# Designing a minibinder against a bacterial GIY-YIG catalytic domain-containing protein

Target sequence: MNATAGFHYVYILHSEAGEYFYVGLTDDLASRLARHNAGAVPHTARRRPWQIKTAVAFRDREQAALFEK

Starting binder, a 93-residue minibinder: MAKVEEKDFDSDEEIQDFLFELVEKGEHDPELLMFSVPLSEKKNKKFIKKVKKKFKKNGIKNYEILKYKNKVHIVIPDLEDADKAEELIKELQ

This is the structural model for those sequences.
């Protein structure tokens, strides 16, 4: 399934370095995760590496704000 | 903001929903960090009281405290405060 076109993601990352969690919103989950692990996102760089704990895809930006699993 | 809330949650899904709602309010690339501290329910109230006191003393005003089972989650939506908040939390553990 082509998952990226027309979807919006709300996601939680879990740090492998400790009990740190990062929550964000993106239209391109794979790209955003790669930036976190490349050190390109300020407050997540020192707590690398990160992995996805939860991600929820919505077709509608308004639905992403209301989200149900 | 000006208010600190303690919230009791009954599931991981409720915590995730709350966190996602907080992120949706951002205007730009919204983000927040959360620190999780494993604590027994007997220790939660004392620890939270100490965190609130430390954060107030150090000028950290925008945060949320989430309680769930044997964990206390401390949410920092203002990432400029995240490193200081982590330091203060570690001092209390």
């Amino acid at each position: 399934m082509n998952a990226t076109a027309g979807f919006h993601y709300v996601y939680i990352l879990h740090s492998e370095a400790g009990e740190y969690f990062y929550v964000g919103l993106t239209d391109d989950l794979a790209s955003r995760l790669a930036r976190h692990n490349a050190g390109a996102v300020p407050h997540t760089a020192r707590r690398r590496p990160w992995q996805i704990k939860t991600a929820v895809a919505f077709r509608d930006r308004e639905q992403a704000a209301l989200f149900e699993k | 903001m000006a208010k600190v809330e303690e919230k009791d949650f009954d599931s991981d899904e409720e915590i995730q929903d709350f966190l996602f709602e907080l992120v949706e309010k951002g205007e730009h690339d919204p983000e927040l960090l959360m620190f999780s501290v494993p604590l027994s329910e007997k220790k939660n109230k004392k620890f939270i009281k100490k965190v609130k006191k430390k954060f107030k003393k150090n000028g950290i005003k925008n945060y949320e405290i989430l309680k769930y089972k044997n964990k206390v989650h401390i949410v920092i939506p203002d990432l400029e405060d995240a490193d200081k908040a982590e330091e203060l939390i570690k001092e209390l553990q």

All structures and binding outcomes described here were computed, and none was measured.

## Strand 2 and its surroundings

The first variant combined Asp17→Glu, Glu31→Lys and Leu32→Ile in the binder. Asp17, in helix 1, had grazed the target's Phe67, and Glu31, in the loop before strand 2, had hydrogen-bonded to its Tyr22. Leu32, on the strand, had paired backbones with the target's Val23 and rested against it. The predicted effect on binding was a large reduction. The complex could not be modelled reliably, so the new contacts were unknown. Reversing the charge beside Tyr22 was one plausible cause, though no replacement was isolated.

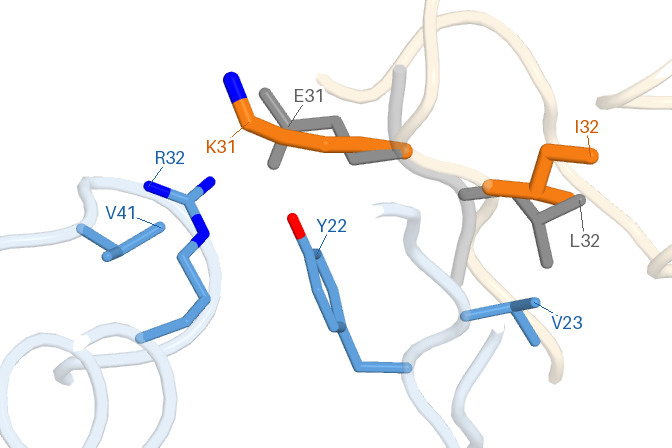
Glu31→Lys and Leu32→Ile, overlaid on the earlier design's pose near the target's Tyr22, Val23 and Arg32, with old side chains gray, new ones orange and target residues blue. Throughout, dashed lines are the polar contacts of just the one model drawn; only those that persist from model to model count as bonds in the text.

Leu32→Val changed the same partner of the target's Val23, alongside Ala82→Gln in helix 3, where alanine had just reached the target's Arg47. The predicted complex seemed more loosely bound than the starting one. Again no dependable pose emerged. Isoleucine and valine both branch close to the backbone, which might fit position 32 less well than leucine.

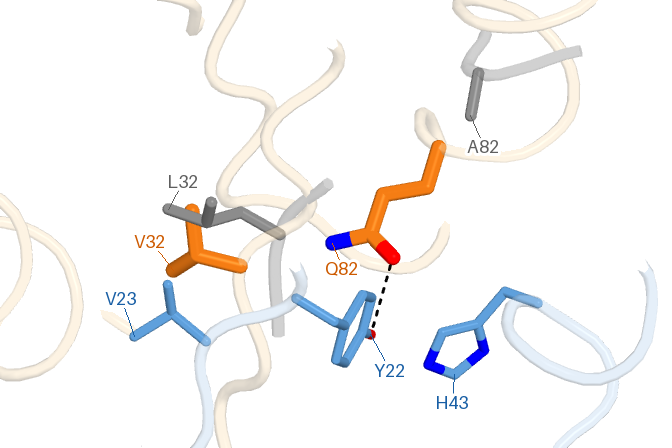
Leu32→Val and Ala82→Gln with the target's Tyr22, Val23 and His43.

Next came Pro30→Ser, Leu33→Phe and Leu79→Pro. The binder's Pro30 had lain against the target's Leu25, and Leu33 against its Tyr22 and His43. Leu79, in helix 3, had touched that histidine and made a backbone hydrogen bond to it. There was reason to expect binding neither stronger nor weaker, and the starting design was kept. Ser30 still met Leu25, Phe33 reached the target's Thr44 as well, and Pro79 touched His43 without the hydrogen bond. That bond may have been dispensable, or offset by the larger ring at 33 and a new salt bridge from the binder's Glu86 to the target's Arg46.

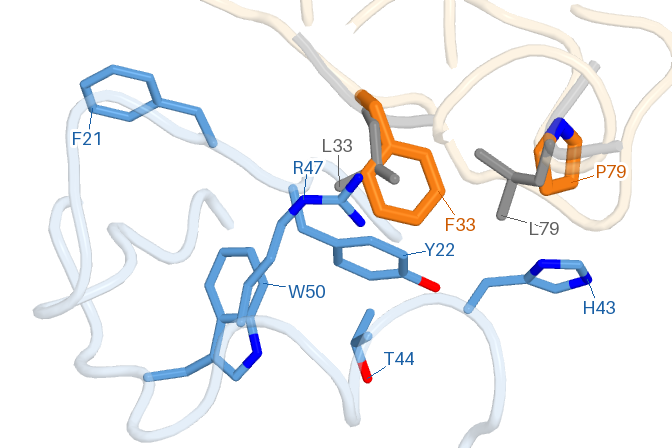
Leu33→Phe and Leu79→Pro with the target's Tyr22, His43 and Thr44.

## Helix 1

Phe20→Val altered a helix 1 residue that had covered the target's Val10, Tyr11, Ile12 and Val23. It came with Glu80→Leu, at a position that only brushed the target's His43. In the prediction, this variant probably bound about as strongly as the starting design, which stayed in place. Val20 retained only Val10, and Leu80 remained peripheral. The binder's Leu19 now reached Ile12 and its Glu86 again paired with Arg46, perhaps compensating for the missing ring.

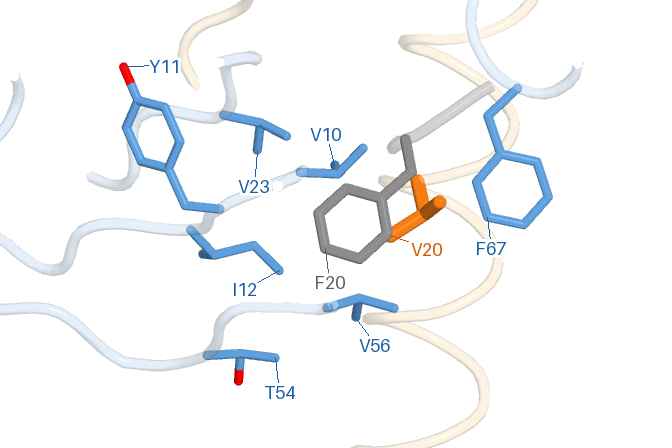
Phe20→Val with the target's Val10, Tyr11, Ile12 and Val23.

Gln16→Asp and Glu24→Val lay two turns apart on helix 1. Gln16 had touched the target's Ile12 and hydrogen-bonded to its Thr54, while Glu24 had sat against its Ala64 and Ala65. Predicted affinity went up sharply, and this became the best design so far, carrying both replacements forward.

Asp16 kept the Ile12 contact and the hydrogen bond, and added a salt bridge to the target's Lys53. Val24 settled against the target's Val10 and Ala64, and the binder's Phe20 extended its reach to Thr54 and Val56. The likely explanation was better-matched chemistry: an acid now faced a lysine, and a nonpolar side chain replaced a carboxylate that would be costly to strip of water on a greasy surface. Their separate shares were unknown.

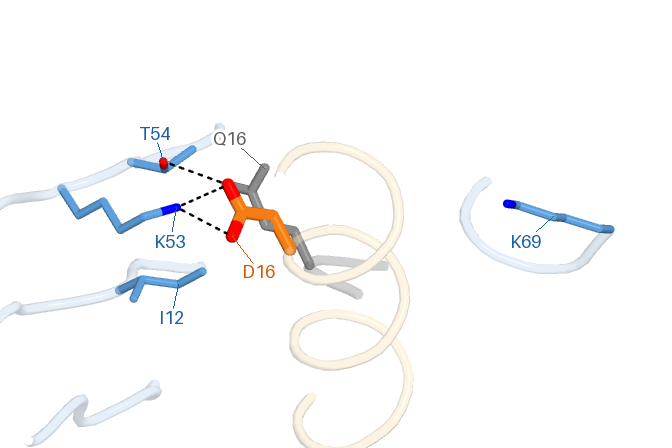
Gln16→Asp with the target's Ile12, Lys53 and Thr54.

## The strand pairing and the residues beside it

Leu19→Arg changed a helix 1 residue that had leaned on the target's Val23. Its companion, Met34→Ile, changed a strand residue that had met the target's Phe21 through both backbone hydrogen bonding and close contact. Relative to the best design so far, the pair was predicted to disfavor complex formation strongly. No trustworthy arrangement was found. Arginine would have brought charge to a nonpolar contact, and isoleucine may have lacked methionine's flexibility against the ring.

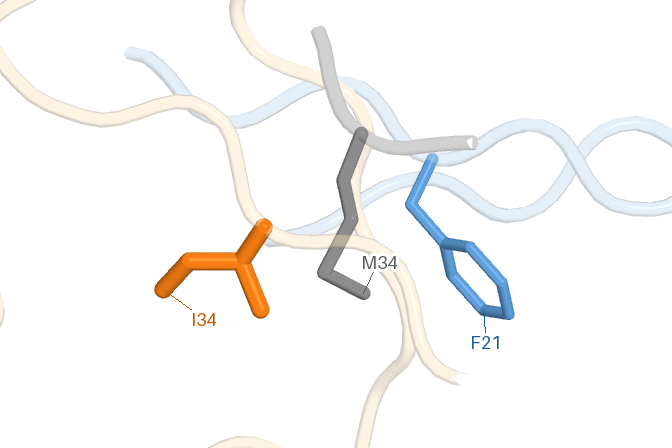
Met34→Ile, overlaid on the earlier design's pose beside the target's Phe21.

Leu19→Trp, Leu33→Trp and Met34→Trp replaced binder residues that had touched the target's Val23, Tyr22 and Phe21, respectively. The computed effect was a steep reduction in binding. The pose was too uncertain to read, but so much added bulk could have kept the backbones from approaching closely enough to pair.

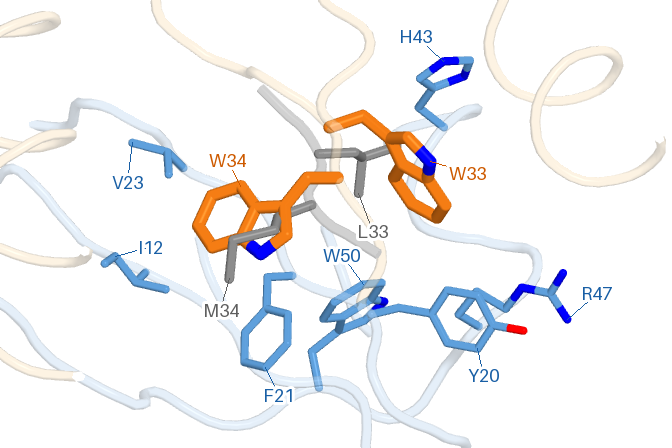
Leu33→Trp and Met34→Trp with the target's Tyr20, Phe21, Val23 and His43.

Leu19→Gln revisited the contact with the target's Val23, together with Phe35→Leu and Ser36→Pro. Phe35 had lain against the target's Tyr20 and Arg47, and Ser36 had paired backbones with its Glu19. The modelled complex seemed far more loosely bound. Its geometry was unreliable. Proline lacks an amide hydrogen and could have disrupted the end of the pairing, although losing leucine's nonpolar surface or the phenyl ring might also have mattered.

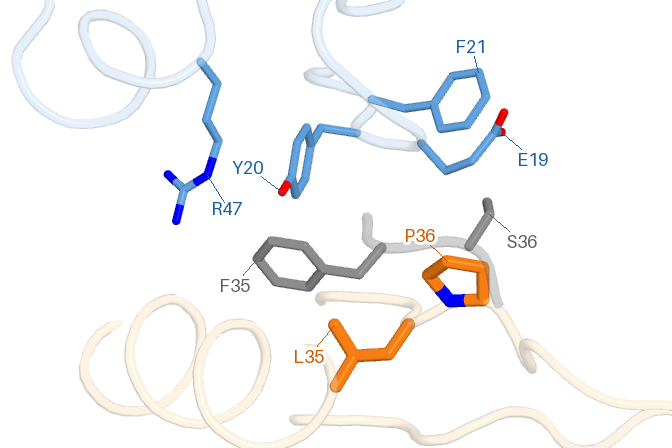
Phe35→Leu and Ser36→Pro, overlaid on the earlier design's pose near the target's Glu19, Tyr20 and Arg47.

The next variant carried Asp16→Tyr, Leu32→Asn and Ser36→Asp. Asp16 had engaged the target's Ile12, Lys53 and Thr54, while Leu32 and Ser36 had held the two ends of the pairing, at its Val23 and Glu19. Binding was expected to be much weaker. With no credible pose, the cause stayed open: tyrosine could not form the salt bridge, asparagine was a polar partner for valine, and aspartate might have repelled Glu19.

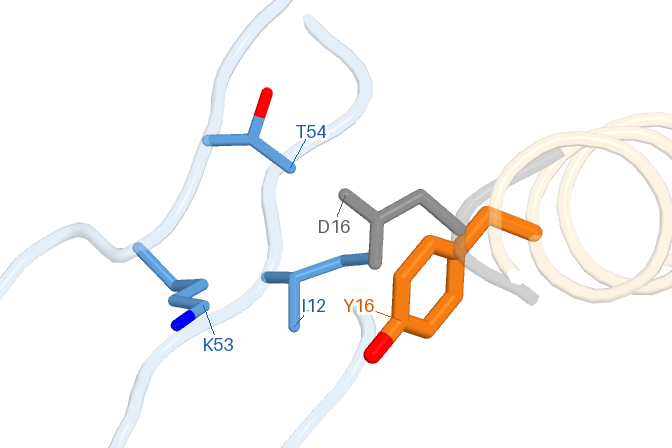
Asp16→Tyr with the target's Ile12, Lys53 and Thr54.

## The loops and helix 3

Glu31→Lys returned, this time with Asp83→Glu. In the best design so far, Glu31 had both hydrogen-bonded to the target's Tyr22 and formed a salt bridge with its Arg32. Asp83, in helix 3, had paired with the target's Arg46 and Arg47. This variant probably bound far less strongly, by the prediction. It could not be placed on the target with confidence. Lysine near Arg32 would turn attraction into repulsion, consistent with the first variant, though lengthening the acid at 83 could have contributed.

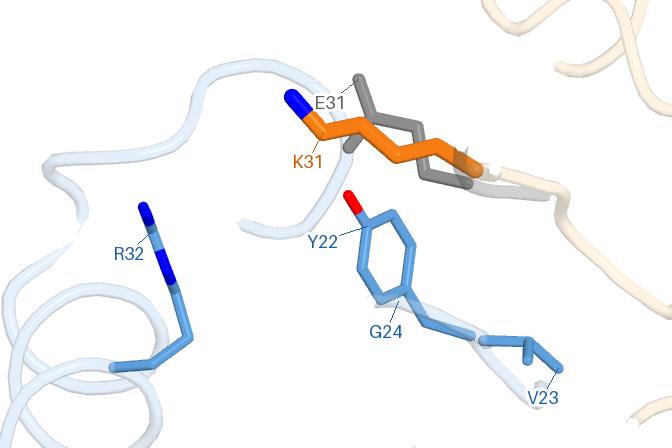
Glu31→Lys with the target's Tyr22, Val23 and Arg32.

Asp12→Glu, Pro30→Asn and Pro77→Thr followed. Of the old residues, only Pro30 had touched the target consistently, at Leu25. Predicted affinity rose, and all three replacements were carried into the new best design so far. Glu12 just reached the target's Lys53, Asn30 still lay against Leu25, and Thr77 made no lasting contact. Meanwhile, the binder's Asp16 lost its hydrogen bond to Thr54, and Glu31 its salt bridge to Arg32. The contacts did not explain the gain; removing two prolines may have let the loops adjust.

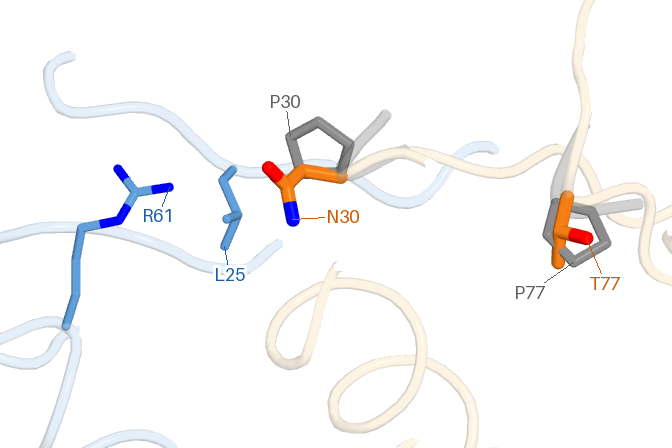
Pro30→Asn and Pro77→Thr with the target's Leu25 and Arg61.

Leu79→Phe, Ala82→Gln and Glu86→His all fell in helix 3. Leu79 had held the target's His43 and Ala82 had skimmed its Arg47, while Glu86 had hydrogen-bonded to its Tyr20 and formed salt bridges with Arg46 and Arg47. The set was predicted to disfavor complex formation strongly. Phe79 touched Tyr22 and His43 without the backbone bond, Gln82 hydrogen-bonded to His43, and His86 made only hydrogen bonds to the arginines. The binder's Asp83 and Phe35 also lost their links to Arg47. The new contacts, including a salt bridge from the binder's Glu87 to Arg46, apparently could not replace the original arrangement.

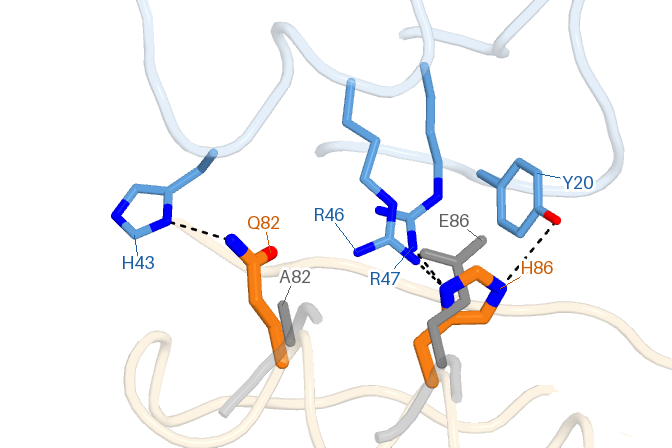
Glu86→His and Ala82→Gln with the target's Tyr20, His43, Arg46 and Arg47.

Leu79→Phe was also tried with Glu21→Ala and Asn30→Leu. The old residues had touched the target's His43, Glu68 and Leu25, respectively. The predicted effect was again a large reduction. Ala21 met the target's Phe67, and Leu30 left Leu25 for a glancing contact with its Val23. As before, Phe79 reached Tyr22 while the binder's Leu33 lost His43 and Phe35 lost Arg47. The repetition suggested that a ring at 79 might crowd the neighboring strand.

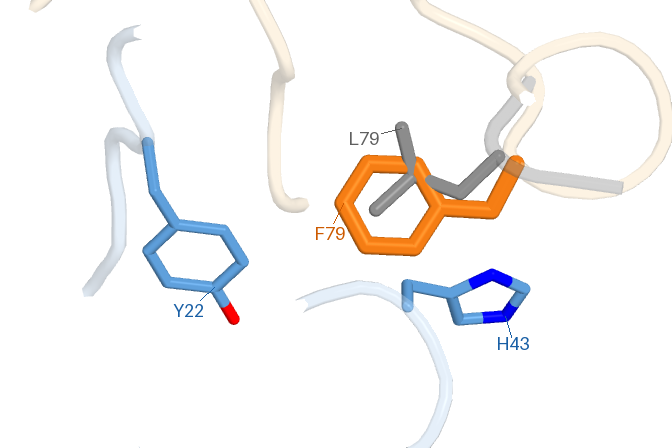
Leu79→Phe with the target's Tyr22 and His43.

Glu21→Asn, Glu31→Met and Leu79→Asn replaced the binder's contacts with the target's Glu68, Tyr22 and His43, in that order. The computed complex seemed much more loosely bound. Asn21 only grazed Phe67 and Glu68, while Met31 and Asn79 kept their neighbors but lost the hydrogen bonds. The binder's Phe20 also slipped away from the target's Val23, and Phe35 from Arg47. Methionine could not reproduce the carboxylate's bond to the tyrosine, which may have been part of a wider loosening.

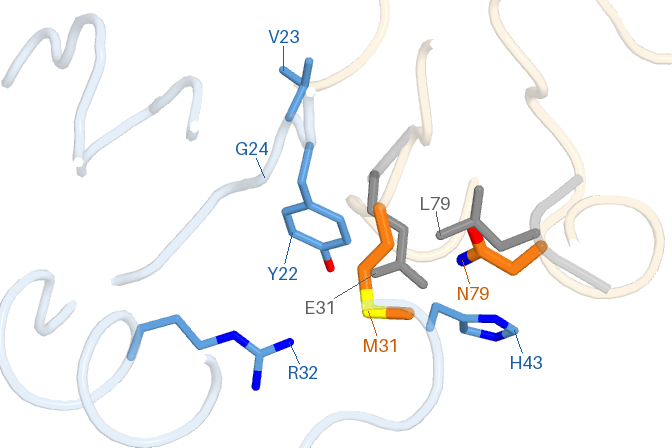
Glu31→Met and Leu79→Asn with the target's Tyr22, Arg32 and His43.

## The aromatic contacts and the rim

Glu21→Thr, Phe35→Glu and Leu79→Tyr came together. Glu21 had rested by the target's Glu68, Phe35 against its Tyr20 and Arg47, and Leu79 against its His43. There was reason to expect far weaker binding. No reliable complex was obtained. An acid near Arg47 might seem attractive, but it removed the ring beside Tyr20, and tyrosine at 79 may have crowded the site as phenylalanine appeared to.

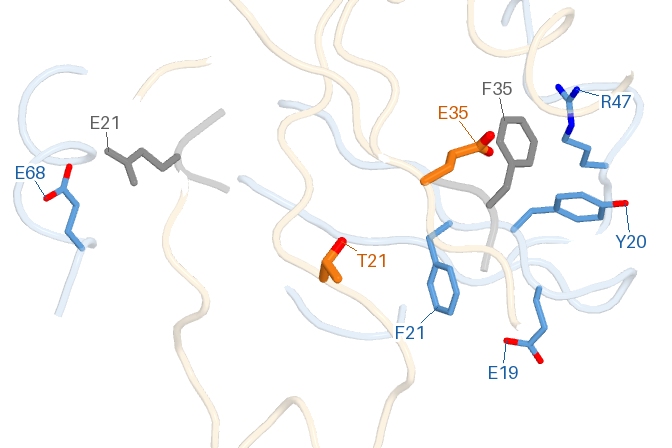
Phe35→Glu and Glu21→Thr, overlaid on the earlier design's pose near the target's Tyr20, Arg47 and Glu68.

Phe20→Leu was joined by Lys25→Glu and Glu86→Gln. Phe20 had by now spanned the target's nonpolar patch from Val10 and Ile12 to Val23, Val56 and Phe67. Lys25 had no persistent partner, and Glu86 had engaged the target's Tyr20, Arg46 and Arg47. The variant was predicted to bind less strongly. Leu20 covered only Val10, Tyr11 and Ile12, Glu25 sat near the like-charged Glu68 of the target, and Gln86 kept just a hydrogen bond to Arg47. Since valine at 20 had been tolerated in an earlier background, the charge changes were the likelier explanation.

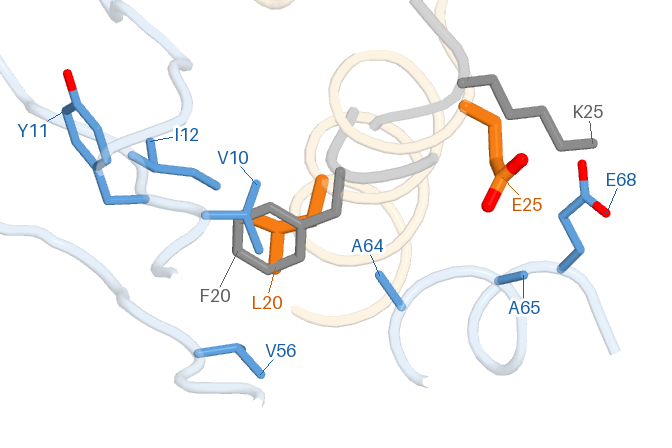
Phe20→Leu and Lys25→Glu with the target's Val10, Tyr11, Ile12 and Glu68.

Phe20→Arg, Glu31→Phe and Leu33→Lys altered the ring on that same patch, the hydrogen-bond partner of the target's Tyr22, and the leucine against its Tyr22 and His43. Predicted affinity dropped steeply. The model offered no dependable contacts. Burying positive charges at two nonpolar positions was probably costly, and phenylalanine could not take over the hydrogen bond of Glu31.

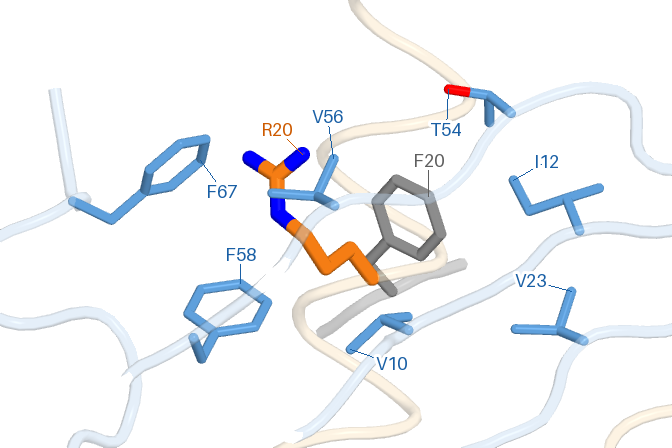
Phe20→Arg with the target's Val10, Ile12, Val23, Val56 and Phe67.

Asp17→Gln and Glu80→Arg changed binder residues that had lightly touched the target's Phe67 and His43, and Leu79→Gly removed the side chain against that histidine. Relative to the best design so far, they seemed in the model to disfavor complex formation. Gln17 stayed marginal, Arg80 had no stable partner, and Gly79 kept only the backbone hydrogen bond. The binder's Asp83 lost its salt bridge to the target's Arg46, and its Lys90 approached Arg47. The hydrogen bond alone was apparently insufficient, and glycine may have loosened helix 3.

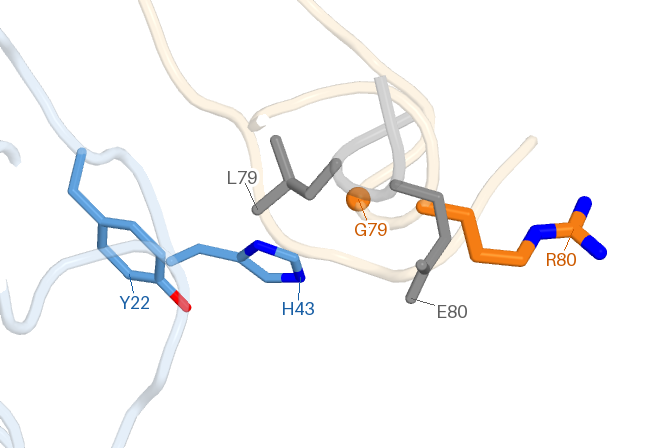
Leu79→Gly and Glu80→Arg with the target's Tyr22 and His43.

## What the target favors

The best design overall carried Asp12→Glu, Gln16→Asp, Glu24→Val, Pro30→Asn and Pro77→Thr. It had a confidently modelled interface and was predicted to bind far better than the starting design.

Final sequence: MAKVEEKDFDSEEEIDDFLFELVVKGEHDNELLMFSVPLSEKKNKKFIKKVKKKFKKNGIKNYEILKYKNKVHIVITDLEDADKAEELIKELQ

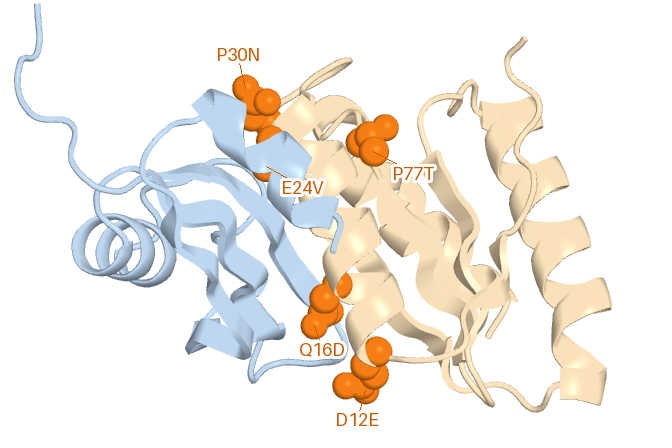
The whole final complex, with the target pale blue, the binder pale orange and side chains that differ from the start as orange spheres.

The predictions favored a binder strand, residues 32 to 36, paired with the target's Val23, Phe21 and Glu19. Leu32, Met34, Phe35 and Ser36 seemed best retained, and position 33 accepted leucine or phenylalanine. Before the strand, they favored Glu31 as the partner of the target's Tyr22.

On helix 1, they favored nonpolar residues at 19, 20, 23 and 24 over the target's patch around Val10, Val23 and Ala64, with an acid at 16 facing its Lys53. On helix 3, they favored Asp83 and Glu86 opposite the target's Arg46 and Arg47, and a moderately sized nonpolar residue at 79 against its His43.

The predictions argued against charge on the nonpolar patch, an acid near the target's Glu68, loss of the acids at 31 or 86, rings as large as phenylalanine at 79, and proline or multiple tryptophans in the pairing strand. Because every variant combined replacements, these preferences remained inferences about individual positions.